Researcher: The target is an HNH domain-containing protein from Eubacteriales: MARSIMQVGRYCYICKKEYNLYTTTNLEEHHVFGGPLRSLSEHYGLKVYLCHRHHNEPPTGVHFDATARWRLERDAKRAFDQRHGAGMLDKLIKKVQEDKADAV

The starting minibinder is: QPVRVRVEAIVPDGRDLRVHFVSDGNEYVLVVPRESKPIVDRVLREMAARMRNAPDGEAAIEDIARRINRAVRADQARRRAQ

Predicted complex (target, then binder):
């Protein structure tokens, strides 16, 4: 399993980013791009730790807050593109989506 | 059931100040500028009753952190405008 490229260490990414608060208990791993893109997220380490409040609890959990999800996707794109070149995550996602559509 | 949020320590670390909270045996660390200790002390005094009897310890700590961070940012903005 790949290590995250978005953070070093086990703490809630959102608590740190929004509040500069290190929350280290009750962490859940979150793949930034899910569903058909989950294996891409795992392979390239596009994943973070989140506390329960920011992962699965309304109203602030990423599964209930589209803005929080968008911010994670933006951060993942930045981290990926810094490693692999500008615009490269967008190209890779498009290729994965095209390949899955063509396999029908 | 309500819980008690405690401040376990306030520790200088270079240019930073680390505020250690404990709730239900879980640790939380807020990092602020070292010069912001008076702001930290003030907000902790204002929130003391909330910390003694918090319906949700994590939520209380996040609210305290939000209030401290907001005050720190406002103070920094005032210093820059001088």
């Amino acid at each position: 399993m790949a290590r995250s490229i978005m953070q070093v260490g086990r703490y809630c990414y959102i608590c740190k980013k929004e509040y500069n608060l290190y929350t280290t208990t009750n962490l859940e791993e979150h793949h930034v791009f899910g569903g058909p893109l989950r294996s891409l997220s795992e392979h390239y380490g596009l994943k973070v730790y989140l506390c329960h409040r920011h992962h699965n609890e309304p109203p602030t959990g990423v599964h209930f807050d589209a803005t929080a999800r968008w911010r994670l996707e933006r951060d993942a794109k930045r981290a990926f593109d810094q490693r692999h070149g500008a615009g490269m995550l967008d190209k890779l996602i498009k290729k994965v989506q095209e390949d899955k559509a063509d396999a029908v | 059931q309500p819980v008690r949020v405690r401040v376990e320590a306030i520790v200088p670390d270079g240019r930073d100040l680390r505020v250690h909270f404990v709730s239900d045996g879980n640790e939380y660390v807020l990092v602020v500028p070292r010069e912001s200790k008076p702001i930290v002390d003030r907000v902790l005094r204002e929130m003391a009753a909330r910390m003694r009897n918090a319906p949700d310890g994590e939520a209380a700590i996040e609210d305290i952190a939000r209030r401290i961070n907001r005050a720190v940012r406002a103070d920094q903005a005032r210093r820059r405008a001088q």

Modeller: Nothing here comes from an assay; the structures and all effects on binding are computed predictions.

Researcher: What does Val29Thr do in the binder's third strand?

Modeller: Predicted binding is essentially unchanged, so the starting design remains the parent sequence. Either residue forms a backbone-to-backbone hydrogen bond with target Tyr22. Both are beta-branched and suit a strand, which probably explains the tolerance.

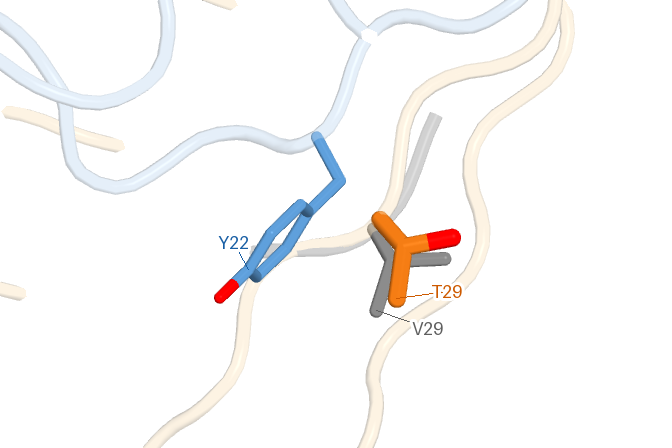
Val29Thr beside target Tyr22, with the old side chain in gray, the new one in orange and the target in blue. These views use one predicted model apiece and draw its polar contacts as dashes; only those that persist from model to model count as bonds in the text.

Researcher: What about Asp56Leu, in a binder loop?

Modeller: It leaves predicted binding about the same, and Asp56 stays. Aspartate forms a salt bridge with target Arg53 but also lies near the negative target Glu57, while leucine makes no lasting contact. Losing an attraction and a repulsion together may balance out, and binder Glu58 gains contact with target Cys51.

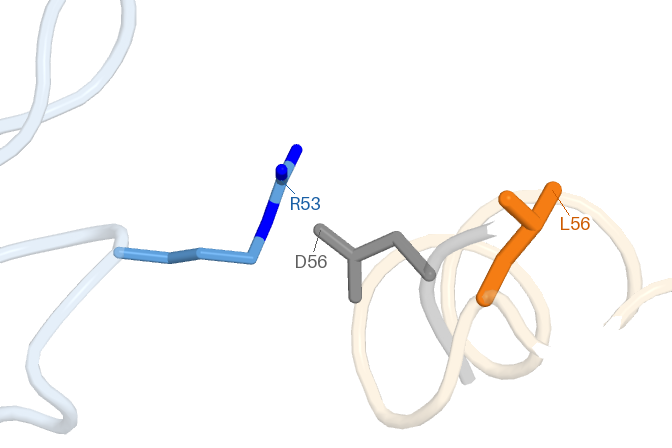
Asp56Leu shown with target Arg53.

Researcher: How does Ala65Ile fare in the binder's second helix?

Modeller: Predicted binding is greatly reduced, and the change is dropped. Alanine only grazes target Tyr19. The candidate has no reliable bound arrangement, so its contacts cannot be read, but a bulky, branched side chain may not fit here.

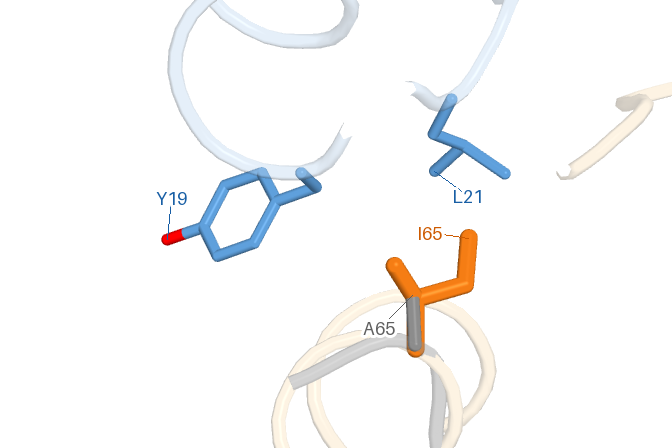
Ala65Ile overlaid on the parent sequence's pose, with target Tyr19 and Leu21.

Researcher: And Ala65Gly at the same position?

Modeller: Predicted binding holds level, so alanine is retained. The faint contact with target Tyr19 disappears, and binder Glu62 stops packing against target Arg53. Neither contact seems to contribute much.

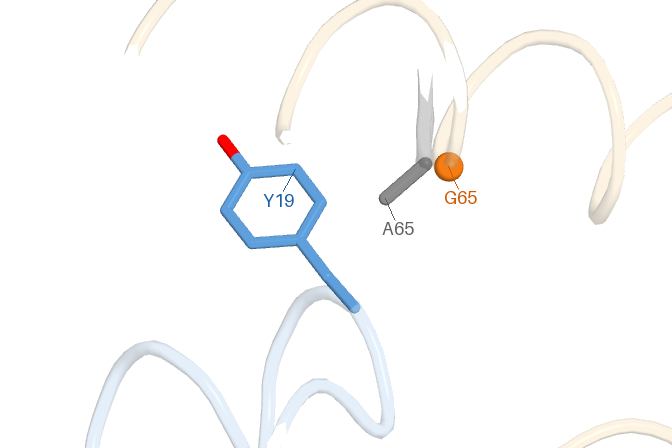
Ala65Gly shown with target Tyr19.

Researcher: What happens with Leu30Glu in the third strand?

Modeller: It reduces predicted binding, and Leu30 stays. Leucine lightly brushes target Tyr19, Asn20 and Leu21, whereas the glutamate candidate cannot be placed with confidence. One plausible reason is the cost of stripping water from a charge beside this largely nonpolar patch.

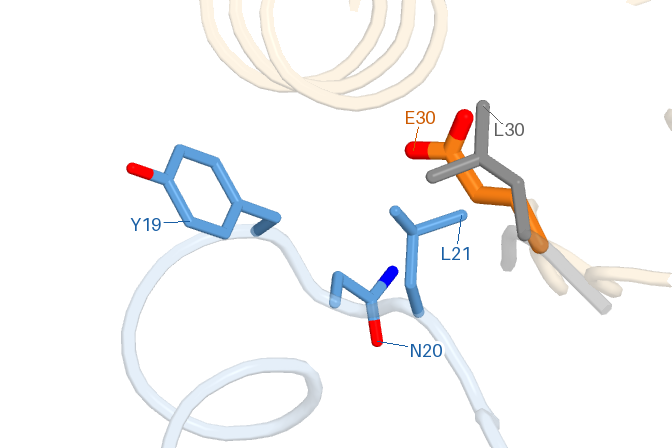
Leu30Glu with target Tyr19, Asn20 and Leu21.

Researcher: What does Glu62Leu do in the second helix?

Modeller: Predicted binding is greatly improved, and this candidate becomes the parent sequence. Glutamate lies against target Tyr19 and Arg53 and forms a salt bridge with the arginine. Leucine keeps only the Tyr19 packing. A hydrophobic side chain beside that aromatic ring appears to be worth more than the charge pair.

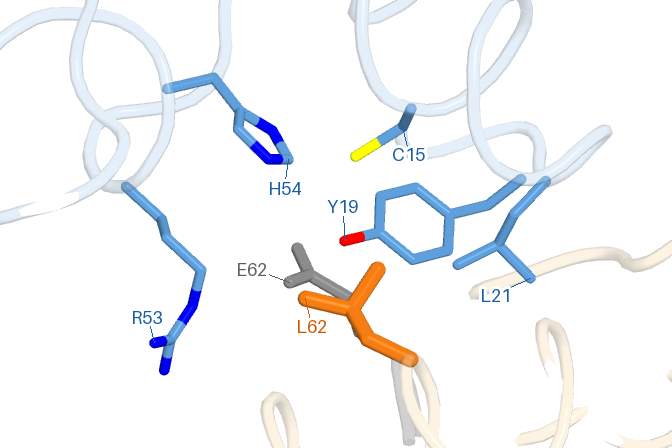
Glu62Leu among target Cys15, Tyr19, Leu21, Arg53 and His54.

Researcher: With Leu62 in place, what about Val32Asn in the third strand?

Modeller: There is no real change in predicted binding, so valine is kept. Valine has no persistent target contact, and asparagine only just reaches target Asn20. Binder Leu30 also shifts its packing from target Asn20 to Leu21. Position 32 looks peripheral to the interface.

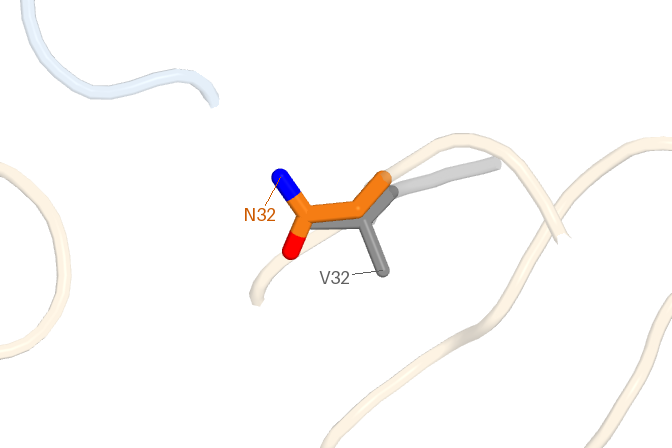
Val32Asn, with no target residue near enough to be drawn.

Researcher: And Asn26Ser, earlier in that strand?

Modeller: Predicted binding is about the same, and the binder keeps Asn26. Both side chains rest against target Thr25, and serine adds a hydrogen bond to it. Such a bond may gain little because it replaces bonds to water.

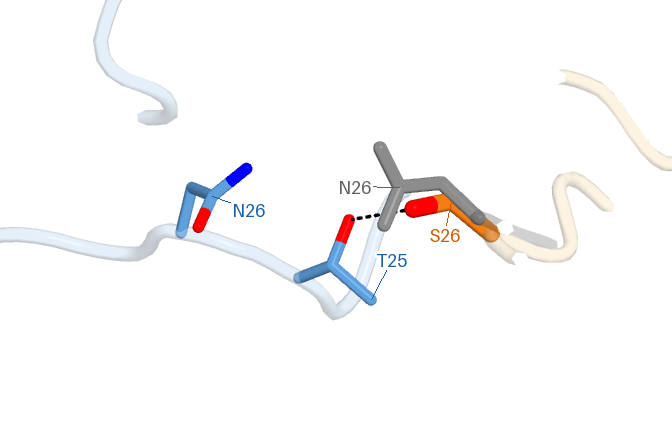
The binder's Asn26Ser beside the target's Thr25 and Asn26.

Researcher: How does Arg66Gln fare in the second helix?

Modeller: It leaves predicted binding effectively unchanged, so arginine remains. Both residues lean on target Tyr19, suggesting that this contact does not need the positive charge.

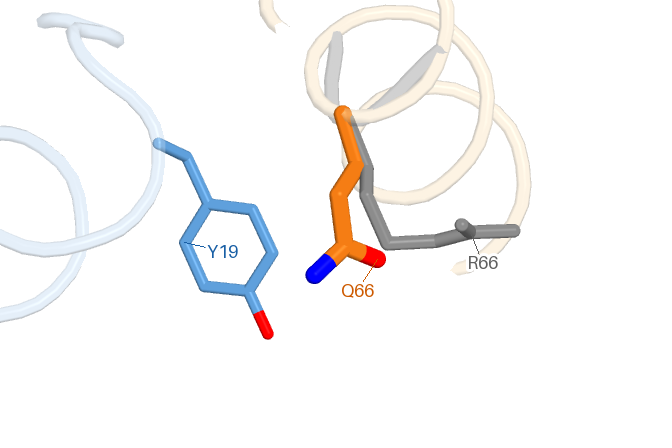
Arg66Gln beside target Tyr19.

Researcher: What about Leu62Val?

Modeller: Predicted binding is sharply reduced, and Leu62 stays. Valine still meets target Tyr19, but the surroundings shift. Binder Tyr28 loses target Leu21, binder Leu30 moves from target Asn20 to Leu21, and binder Asn69 gains packing on target Tyr19. Hydrophobicity alone seems insufficient: valine is shorter and less suited to a helix, so it may fill the site poorly.

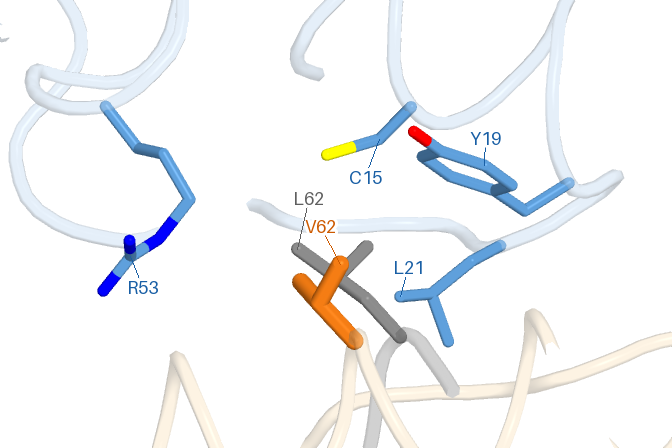
Leu62Val with target Cys15, Tyr19, Leu21 and Arg53.

Researcher: What does Glu27Ala do in the third strand?

Modeller: Predicted binding stays much as it is, and so the change is not kept. Glutamate skims target Tyr22 and Thr24, while alanine makes equally faint contacts from Tyr22 through Thr25. The acidic group apparently neither helps nor hinders much.

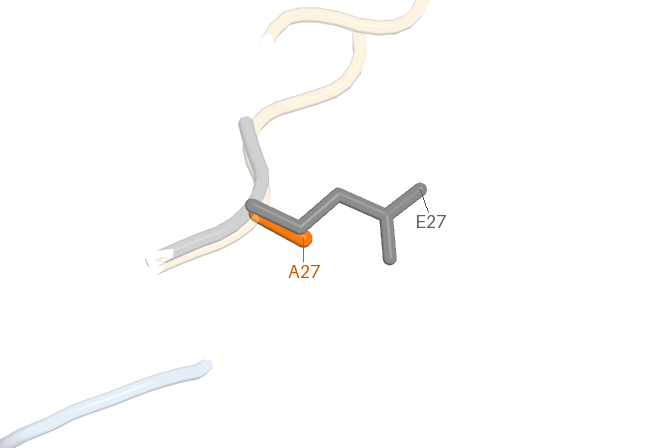
Glu27Ala, with no target residue within drawing distance.

Researcher: And Arg66Tyr, back in the second helix?

Modeller: This candidate's predicted binding is roughly unchanged, so Arg66 is retained. Tyrosine sits against target Tyr19, as arginine and glutamine do. Offering that ring an aromatic partner brings no evident advantage.

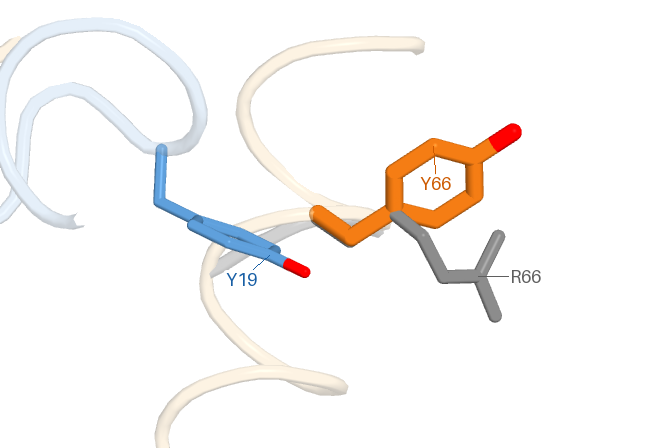
Arg66Tyr beside target Tyr19.

Researcher: What happens with Asp56Glu in the loop?

Modeller: It greatly reduces predicted binding, and aspartate stays. Glutamate keeps the charge but loses the salt bridge to target Arg53 and finds no stable replacement. Binder Val31 also loses its backbone hydrogen bond to target Asn20. Leucine gives up the same bridge without penalty, although in the earlier parent sequence, so that loss alone does not clearly explain the result.

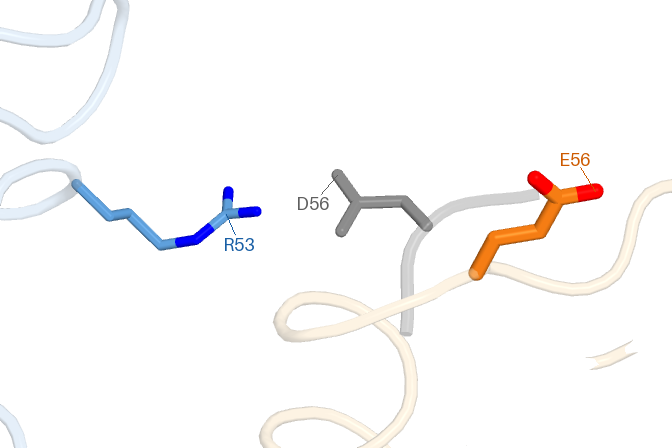
Asp56Glu shown with target Arg53.

Researcher: How does Leu62Met fare?

Modeller: Predicted binding is reduced, so the parent sequence keeps leucine. Methionine retains the contact with target Tyr19 and also reaches target Arg53 and His54. Touching more residues need not mean fitting better, and its flexible side chain may cost more to hold in place.

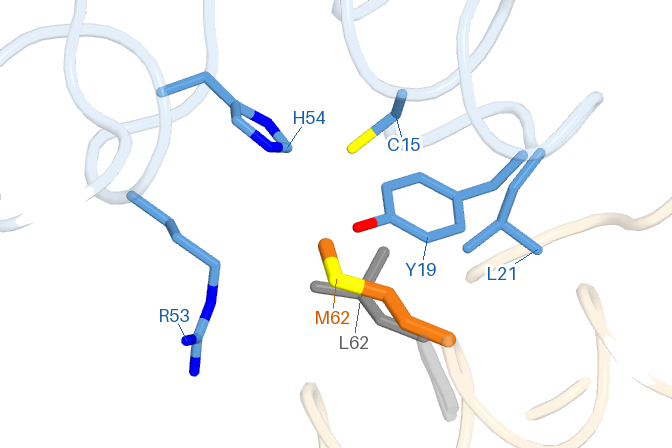
Leu62Met among target Cys15, Tyr19, Leu21, Arg53 and His54.

Researcher: What about Ala65Pro in the same helix?

Modeller: The result is a large reduction in predicted binding, and alanine stays. Proline trades a light touch on target Tyr19 for packing against target Leu21. Binder Ile61 loses that leucine, and binder Leu30 loses target Asn20. Meanwhile binder Leu62 reaches target Arg53, and binder Glu58 approaches the like-charged target Glu57. Proline lacks the backbone NH that a helix uses, so distortion is a likely cause.

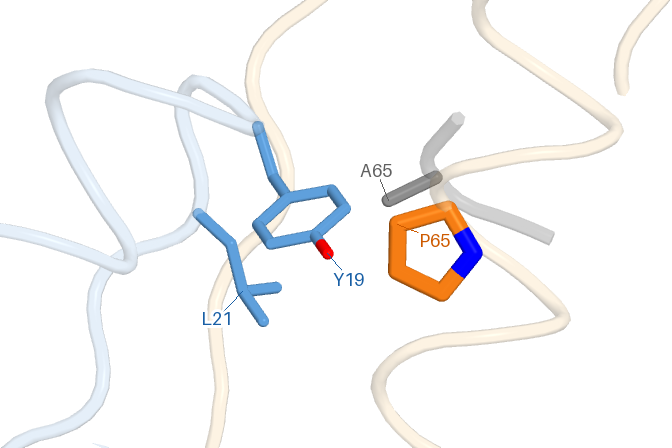
Ala65Pro with target Tyr19 and Leu21.

Researcher: And Glu27Pro in the third strand?

Modeller: Predicted binding is improved, making this candidate the parent sequence. Where glutamate only skims target Tyr22 and Thr24, proline settles against target Thr25, and binder Asn69 gains a hydrogen bond to target Asn20. Alanine removes the same charge without benefit, so the gain probably comes from the ring's packing or its restraint of the backbone.

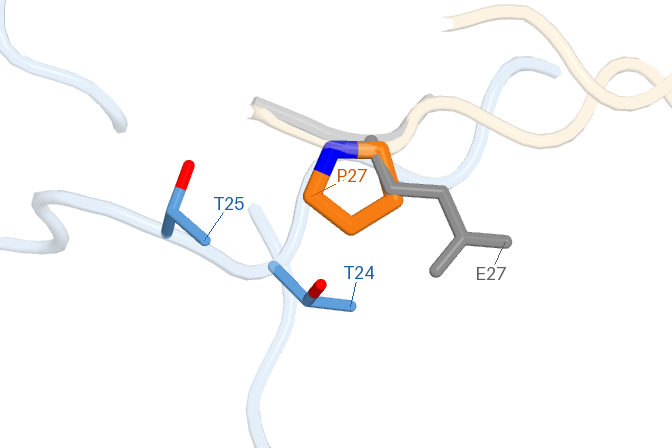
Glu27Pro beside target Thr24 and Thr25.

Researcher: Which candidate is best overall?

Modeller: Glu27Pro/Glu62Leu, whose interface is confidently modelled and whose predicted binding is greatly improved over the start. Its sequence is: QPVRVRVEAIVPDGRDLRVHFVSDGNPYVLVVPRESKPIVDRVLREMAARMRNAPDGEAAILDIARRINRAVRADQARRRAQ

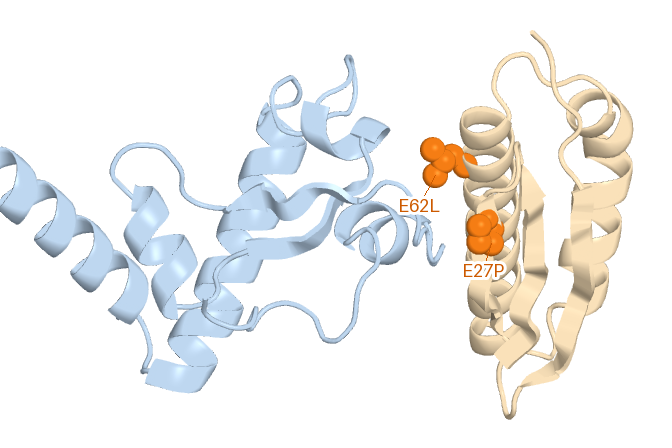
The whole final complex, with the target in pale blue, the binder in pale orange and the Glu27Pro/Glu62Leu side chains as orange spheres.

Researcher: What does this target want from a binder?

Modeller: The predictions favor a strand lying along the target loop from Asn20 to Thr25. Binder Val29 and Val31 make backbone hydrogen bonds to target Tyr22 and Asn20, respectively, while binder Tyr28 covers target Leu21 and Thr23. Proline is favored at binder position 27, against target Thr25, and nonpolar leucine is preferred to glutamate at 30.

They also favor a helix across target Tyr19 and Leu21. Leucine at binder position 62 gives the largest gain, meeting target Tyr19 and His54 in the final model, and position 65 does best with a small residue. Binder Ile61 covers target Leu21, and binder Asn69 hydrogen-bonds to target Asn20 and the Tyr19 backbone. Binder Asp56 and Glu58 pair with target Arg53.

Binder positions 26, 29, 32 and 66 tolerate the changes tried. The predictions argue against glutamate at 30, 56 or 62, valine or methionine in place of Leu62, and isoleucine or proline at 65.